# Tuning a minibinder against a halobacterial thioredoxin

A tryptophan, just ahead of the redox-active CGPC motif, is the landmark of this site on thioredoxin from Halobacteria. Facing it is a helical minibinder of 80 residues.

Target sequence: MATDTASGAGTASTNEPLHVDGQSQLDEVVAENDVVLTDFYADWCGPCQMLEPTVETLAAETDATVAKVDVDANQQLASAYGVQGVPTLILFADGEQVEEVVGLQGEDQLRTLIETYTE

Starting binder: SEFLDAVRRTIKRMFKYFGDEEEYERAKRELRELVEDYLSEEAIEELFDMVEEYIMTAHSKEEMEKKIEELLDFVRRNAN

The two are predicted to dock like this:
């Protein structure tokens, strides 16, 4: 029995980060969602690990869709976006890259950035 | 060498589990146990400071691998 949630809970925008593999999947996520925050990370990256609870919170509390891309498994994709180090966050709005942030960032800063493009 | 291989594996676990307090502290204890008979207390503290600095400053896989080799060289140079 399907209920129309329209609110985005478990629908167009998830309340958990999506793990994305490959350009095709990222393209779909970016095309299908109004605002996408993409976290390029690696398992060995300390700052990436410190950022993890932040991006989980943003996925749960904002209208942004959060995508995570493991750069060790997605080297061509990371290269296509000019990602030279981790963590790198790329924000997409309406299918276009609108922001790039390199390095560890605070939750309030990222929330403000997301809110610039949601609404 | 089995010793340096064990040190390398434990340091890699410190990198991987830096955001997991329980696992990170376990890896730190294991590293201390591995090196305590070979390094002075001063060298052990310097090693841990270096590991934590390198965890926070390795931003590419190549940098991470290079920094781990530097840590192993430190252990080798300071072992008695």

Every structure and every change in binding here is computed by a model, and none is measured.

At the start, binder K61 and M64 rest against that tryptophan, target W44. Binder F18 and M56 cover the target helix bearing G46, P47 and M50, while the backbones of binder F15, F18 and G19 hydrogen-bond to target Q49. Binder H59 pairs its main chain with that of target V86. Each mutant is compared with its parent, the best design so far.

## Y to E at position 17, F to V at position 18

In this mutant, predicted recognition of the target is poorer. Position 17, in helix 1, only grazes target Q49 with either side chain. In the following loop, V18 touches target G46, Q49 and M50 but loses the backbone hydrogen bond to Q49, which may account for the decline.

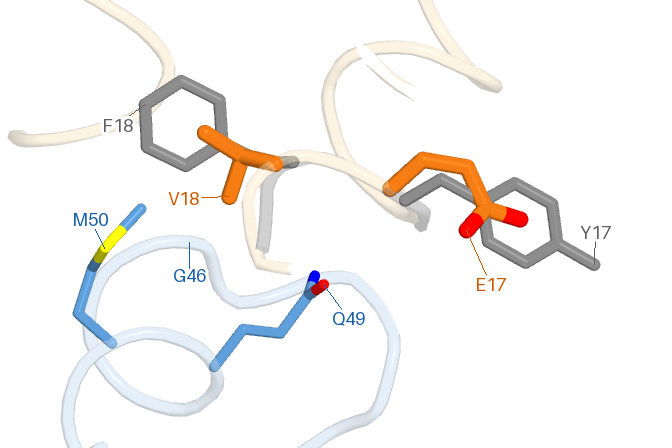
F to V at position 18 and Y to E at position 17 near target Q49, with old side chains gray, new ones orange and target residues blue. These views use one predicted model apiece and draw its polar contacts as dashes; some don't hold up in repeat predictions, and the text doesn't count them.

## G to Y at position 19, H to I at position 59

The computed binding verdict is strongly unfavorable. These loop residues hydrogen-bond to target Q49 and V86, respectively, in the parent. The mutant cannot be placed reliably, so we cannot tell which contact suffers.

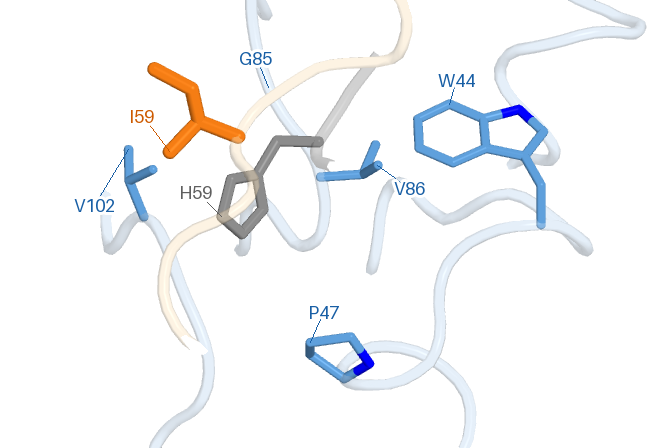
H to I at position 59, with target W44, G85 and V86.

## H to R at position 59, S to G at position 60

This binder is predicted to fall far short of the parent, and its pose is uncertain. The original S60 only brushes target W44 and Q84, but glycine might loosen the loop that pairs with target V86.

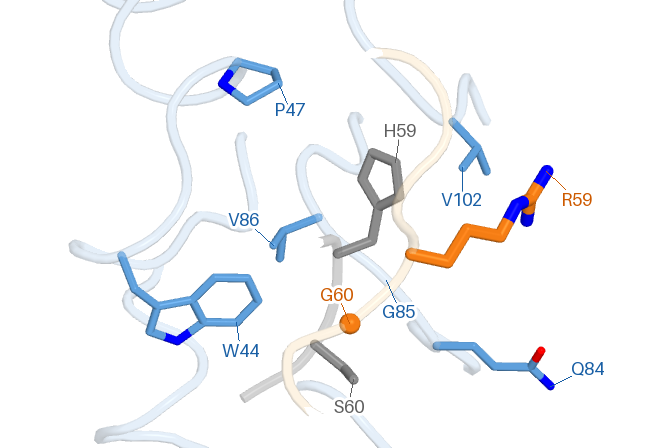
H to R at position 59 and S to G at position 60, with target W44, Q84 and V86.

## F to M at position 15, H to V at position 59

So mutated, the binder is expected to bind much less readily. The parent's hydrogen bonds from F15, in helix 1, to target Q49 and from H59 to target V86 cannot be followed, because no dependable complex emerges.

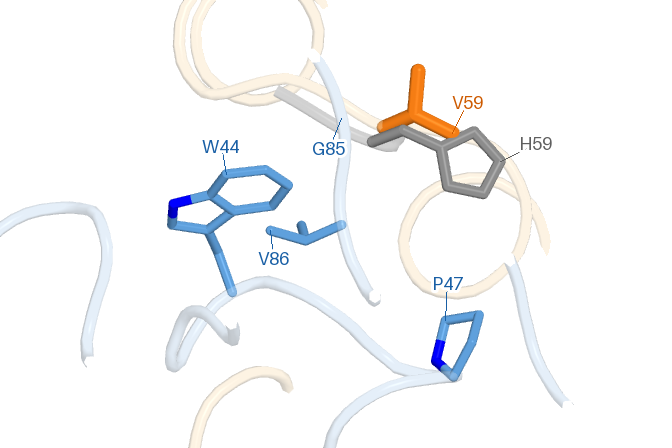
H to V at position 59, with target P47, G85 and V86.

## F to V at position 15, G to D at position 19

Here is a mutant that trails the parent badly in modelled binding. Both positions originally offer their backbone to target Q49. Branching in the helix or charge in the loop could disturb that arrangement, though the pose is too doubtful to say.

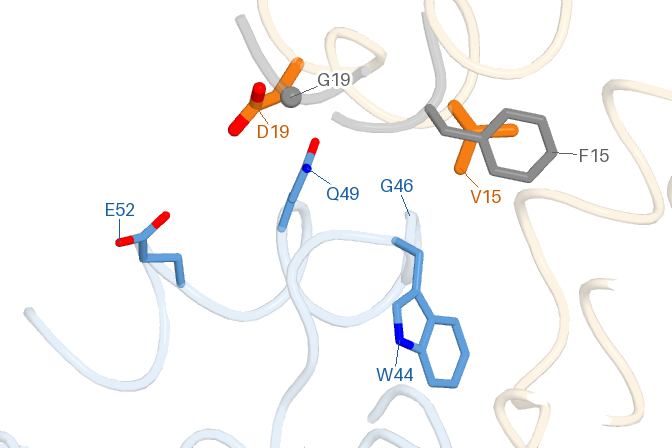
F to V at position 15 and G to D at position 19, with target W44, Q49 and E52.

## F to M at position 15, A to I at position 58

The predicted effect on affinity is detrimental. M15 keeps the backbone bond to target Q49, and both it and loop residue I58 now lean on target W44, which A58 scarcely reaches. Binder F18, however, leaves target M50, a loss that may outweigh the gains.

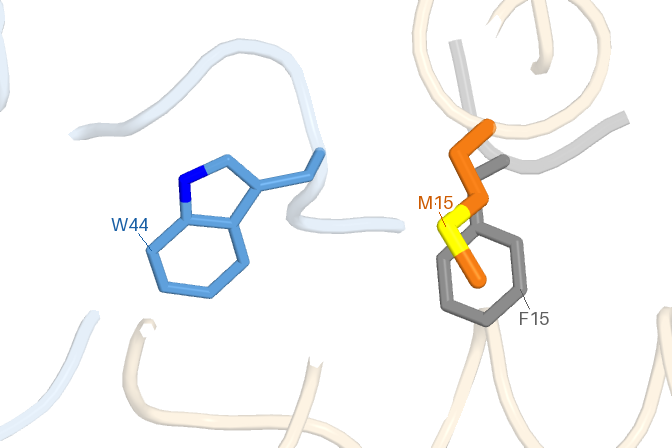
F to M at position 15, beside target W44.

## S to M at position 60, M to L at position 64

Predicted recognition is far poorer, with no trustworthy pose. In the parent, S60 skims target W44 and Q84, and M64 in helix 4 lies against W44. Branched leucine may fit the indole less well, or the loop may resist a larger residue.

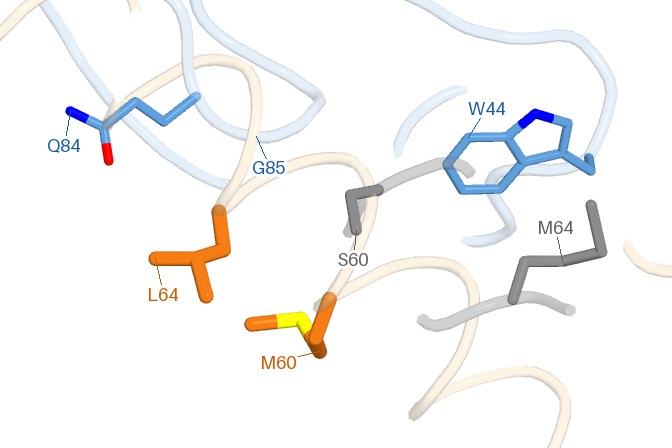
S to M at position 60 and M to L at position 64, laid onto the parent's pose beside target W44, Q84 and G85.

## F to M at position 18, H to R at position 59

For this pair, the modelled verdict is unfavorable. M18 preserves the contacts with target G46, Q49 and M50, while R59 keeps the hydrogen bonding to target V86 and adds packing there. The contacts do not explain the decline.

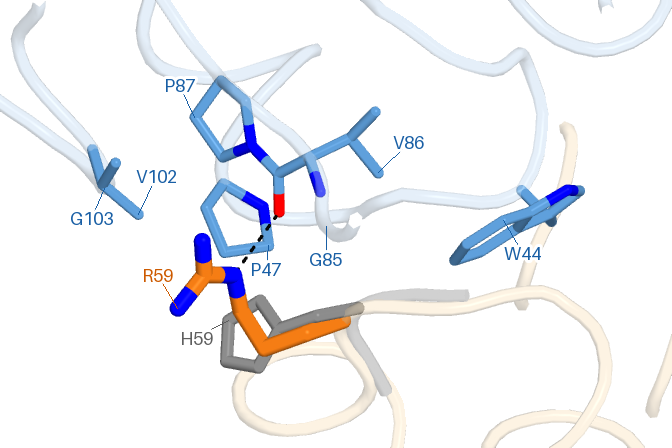
H to R at position 59, with target G85, V86 and V102.

## F to V at position 18, I to V at position 55

This mutant is predicted to underperform the parent by a wide margin, and it docks ambiguously. The parent's F18 covers target G46 and M50, with I55 of helix 3 just reaching target G46 and P47. Trimming both plausibly leaves too little nonpolar surface.

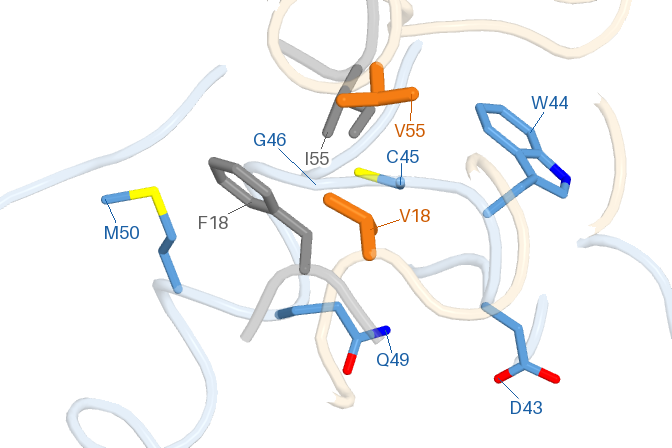
F to V at position 18 and I to V at position 55, with target G46, Q49 and M50.

## I to T at position 55, K to I at position 61

The binder is now expected to engage much less readily, and no clear pose emerges. Threonine brings polarity near target G46 and P47, while isoleucine replaces the long helix 4 lysine lying against target W44. Either could be responsible.

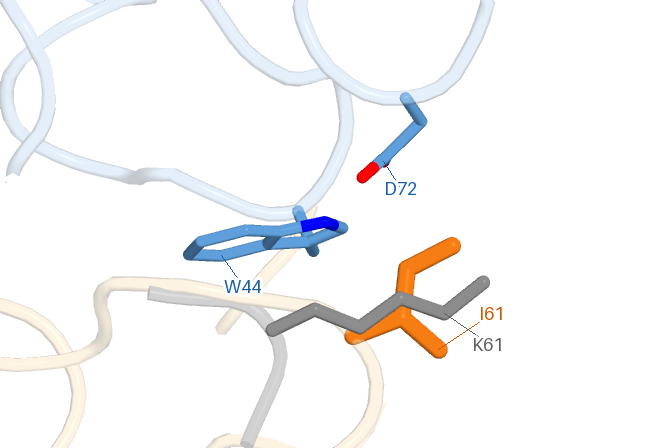
K to I at position 61, with target W44 and D72.

## M to L at position 56, A to L at position 58

Here the mutant falls far behind the parent in computed binding, and its placement is unreliable. Leucine may not reproduce the fit of M56, in helix 3, over target P47 and M50, although extra bulk at position 58 near target W44 could also matter.

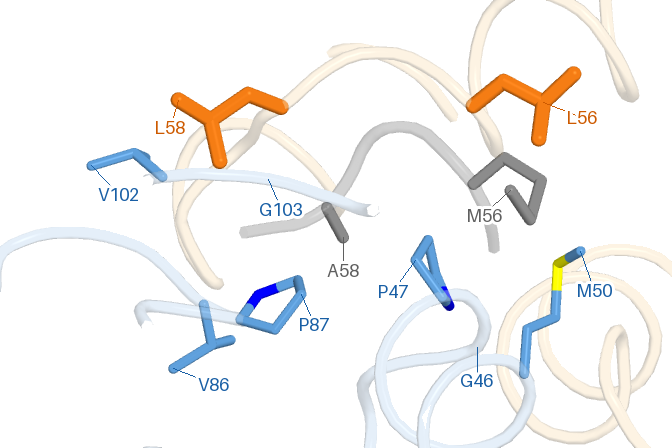
M to L at position 56 and A to L at position 58, with target P47, M50 and V86.

## H to R at position 59, K to R at position 61

The expected effect on affinity is beneficial, and this mutant becomes the parent. R59 gives up histidine's side-chain hydrogen bond to target V86, keeps the main-chain pairing and settles against target G85. R61 stays on target W44 and adds a salt bridge to target D72, a natural partner for its guanidinium. Since R59 also appears in losing mutants, that bridge is the likelier source of the gain, though neither mutation is tested alone.

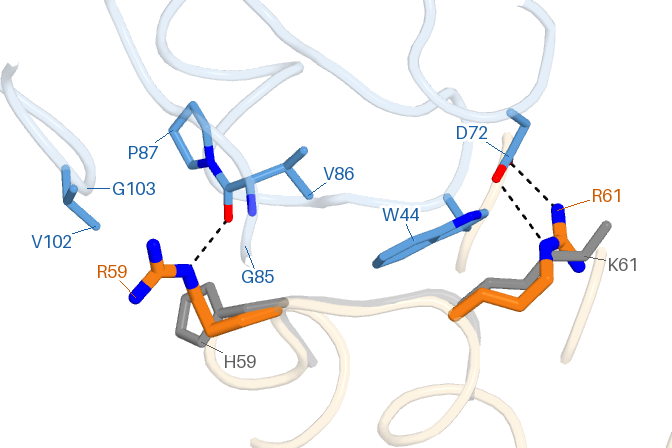
H to R at position 59 and K to R at position 61, with target W44, D72, G85 and V86.

## F to H at position 15, M to F at position 56

Modelled recognition is far poorer, without a convincing pose. In the new parent, F15 meets target W44 and Q49, and M56 spans target G46, P47 and M50. A more polar ring at 15 or a rigid one at 56 may suit these contacts badly.

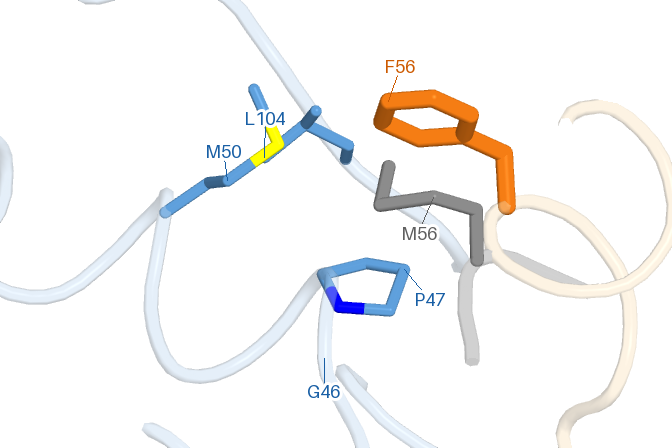
M to F at position 56, with target G46, P47 and M50.

## R to F at position 59, A to L at position 79

The predicted verdict is strongly unfavorable. F59 still pairs with target V86 but leaves target G85, and position 79, in the terminal loop, makes no lasting contact either way. Binder F15 also loses target W44, while binder F18 and I55 lose their packing and backbone bond, respectively, to target G46. This suggests a broader shift in seating.

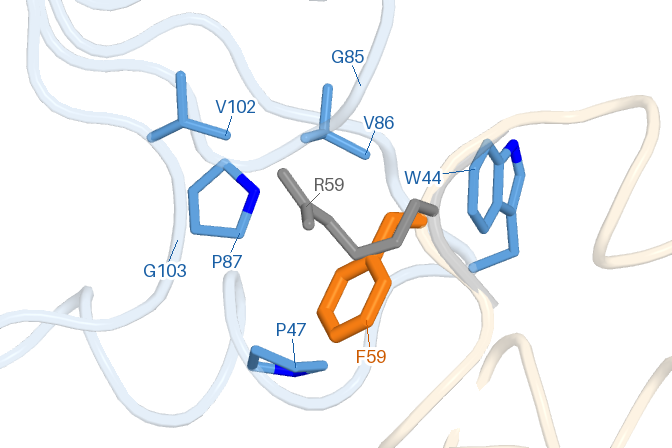
R to F at position 59, with target W44, G85 and V86.

## F to Y at position 18, R to M at position 59

This binder is computed to bind far less well than the parent. The backbone bonds to target Q49 and V86 survive, as does contact with target M50, but Y18 leaves target G46 and M59 leaves target G85. Covering these glycines, where the target's main chain lies exposed, may matter in this parent.

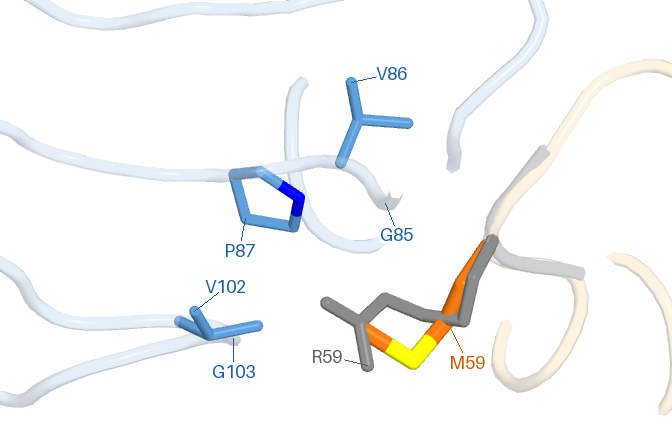
R to M at position 59, with target G85, V86 and V102.

## K to L at position 12, S to T at position 60

With these mutations, the binder is predicted to bind more readily, and both are carried forward. Position 12, in helix 1, has no persistent target contact before or after. T60 adds a faint touch on target G85 to those on W44 and Q84, while binder R61 slips off W44. The contacts offer no clear explanation; a steadier helix or loop is possible.

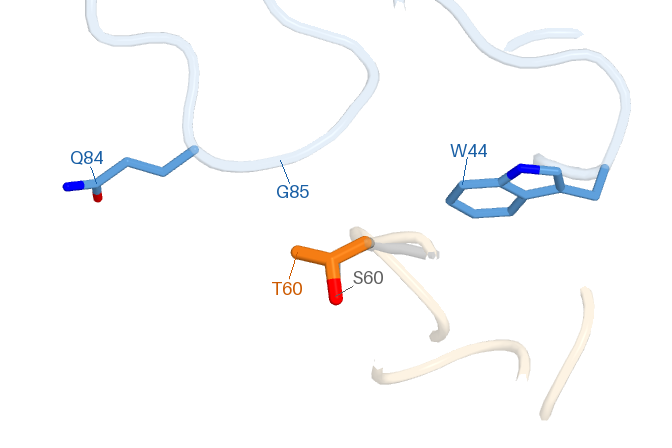
S to T at position 60, with target W44, Q84 and G85.

## Y to S at position 17, G to A at position 19

Here is a mutant that outperforms the parent in predicted binding, and so replaces it. S17, like the tyrosine, only grazes target Q49, whereas A19 keeps its backbone bond and adds a methyl group against Q49. Binder K16 gains packing with target D43 and W44 as binder F18 releases target G46 and M50. The end of helix 1 seems to resettle toward the tryptophan loop.

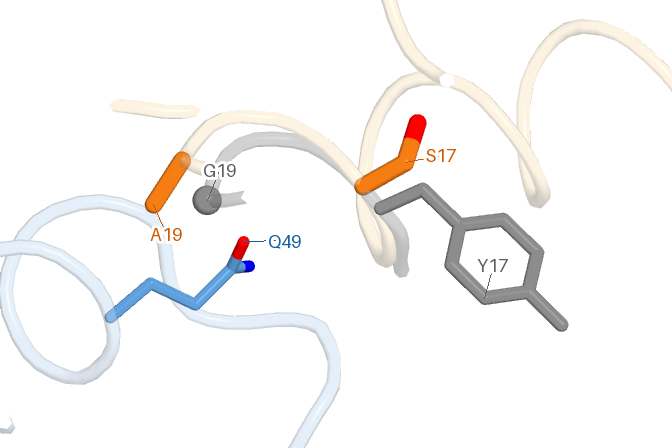
G to A at position 19 and Y to S at position 17, beside target Q49.

## F to I at position 15, K to Y at position 16

The modelled effect on affinity is detrimental. I15 retains the contacts with target W44 and Q49. Y16 still lies against target D43 and W44 but cannot form lysine's salt bridge to D43, a plausible cause of the decline. Binder F18 regains target G46 and M50, while binder M56 and R61 lose packing against target G46 and D72, respectively.

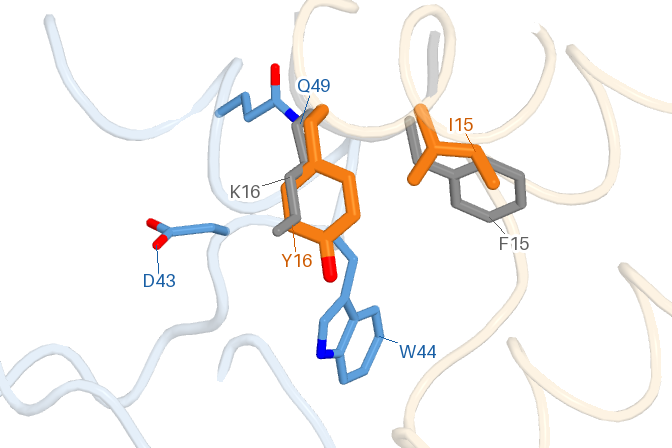
K to Y at position 16 and F to I at position 15, with target D43, W44 and Q49.

## The resulting design

The best design carries K to L at position 12, Y to S at 17, G to A at 19, H to R at 59, S to T at 60 and K to R at 61. It is predicted to bind far better than the start, with a confidently modelled interface.

Final binder: SEFLDAVRRTILRMFKSFADEEEYERAKRELRELVEDYLSEEAIEELFDMVEEYIMTARTREEMEKKIEELLDFVRRNAN

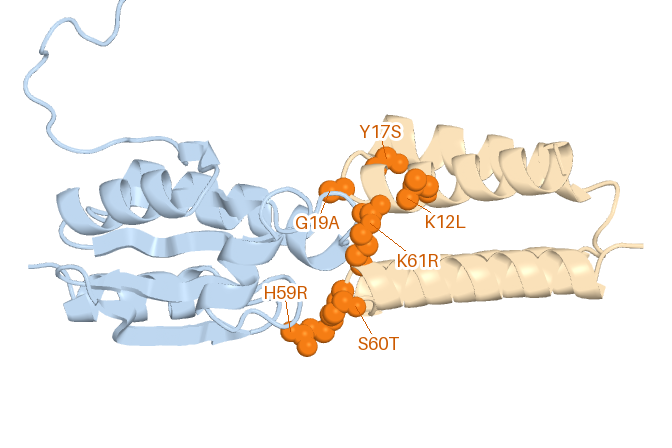
The whole final complex, with the target pale blue, the binder pale orange and side chains that differ from the start as orange spheres.

## What this thioredoxin wants

The predictions favor a nonpolar center flanked by positive charge. Binder F15 and M64 supply an aromatic ring and a flexible chain for target W44, and binder M56 covers target G46, P47 and M50. Long basic residues, binder K16 and R61, pair with target D43 and D72.

Backbone hydrogen bonds appear to set the register: binder positions 15, 18 and 19 to target Q49, 55 to target G46, and 59 to target V86. Around these, the models favor phenylalanine at 18, a small alanine at 19, isoleucine at 55 and, when R61 accompanies it, arginine at 59 against target G85.

Because every mutation comes paired, the warnings are tentative. The predictions discourage replacing binder F15, F18, M56 or M64, shrinking I55, removing the charge at 16, placing a bulky or acidic residue at 19, enlarging A58, or putting a hydrophobic side chain at 59.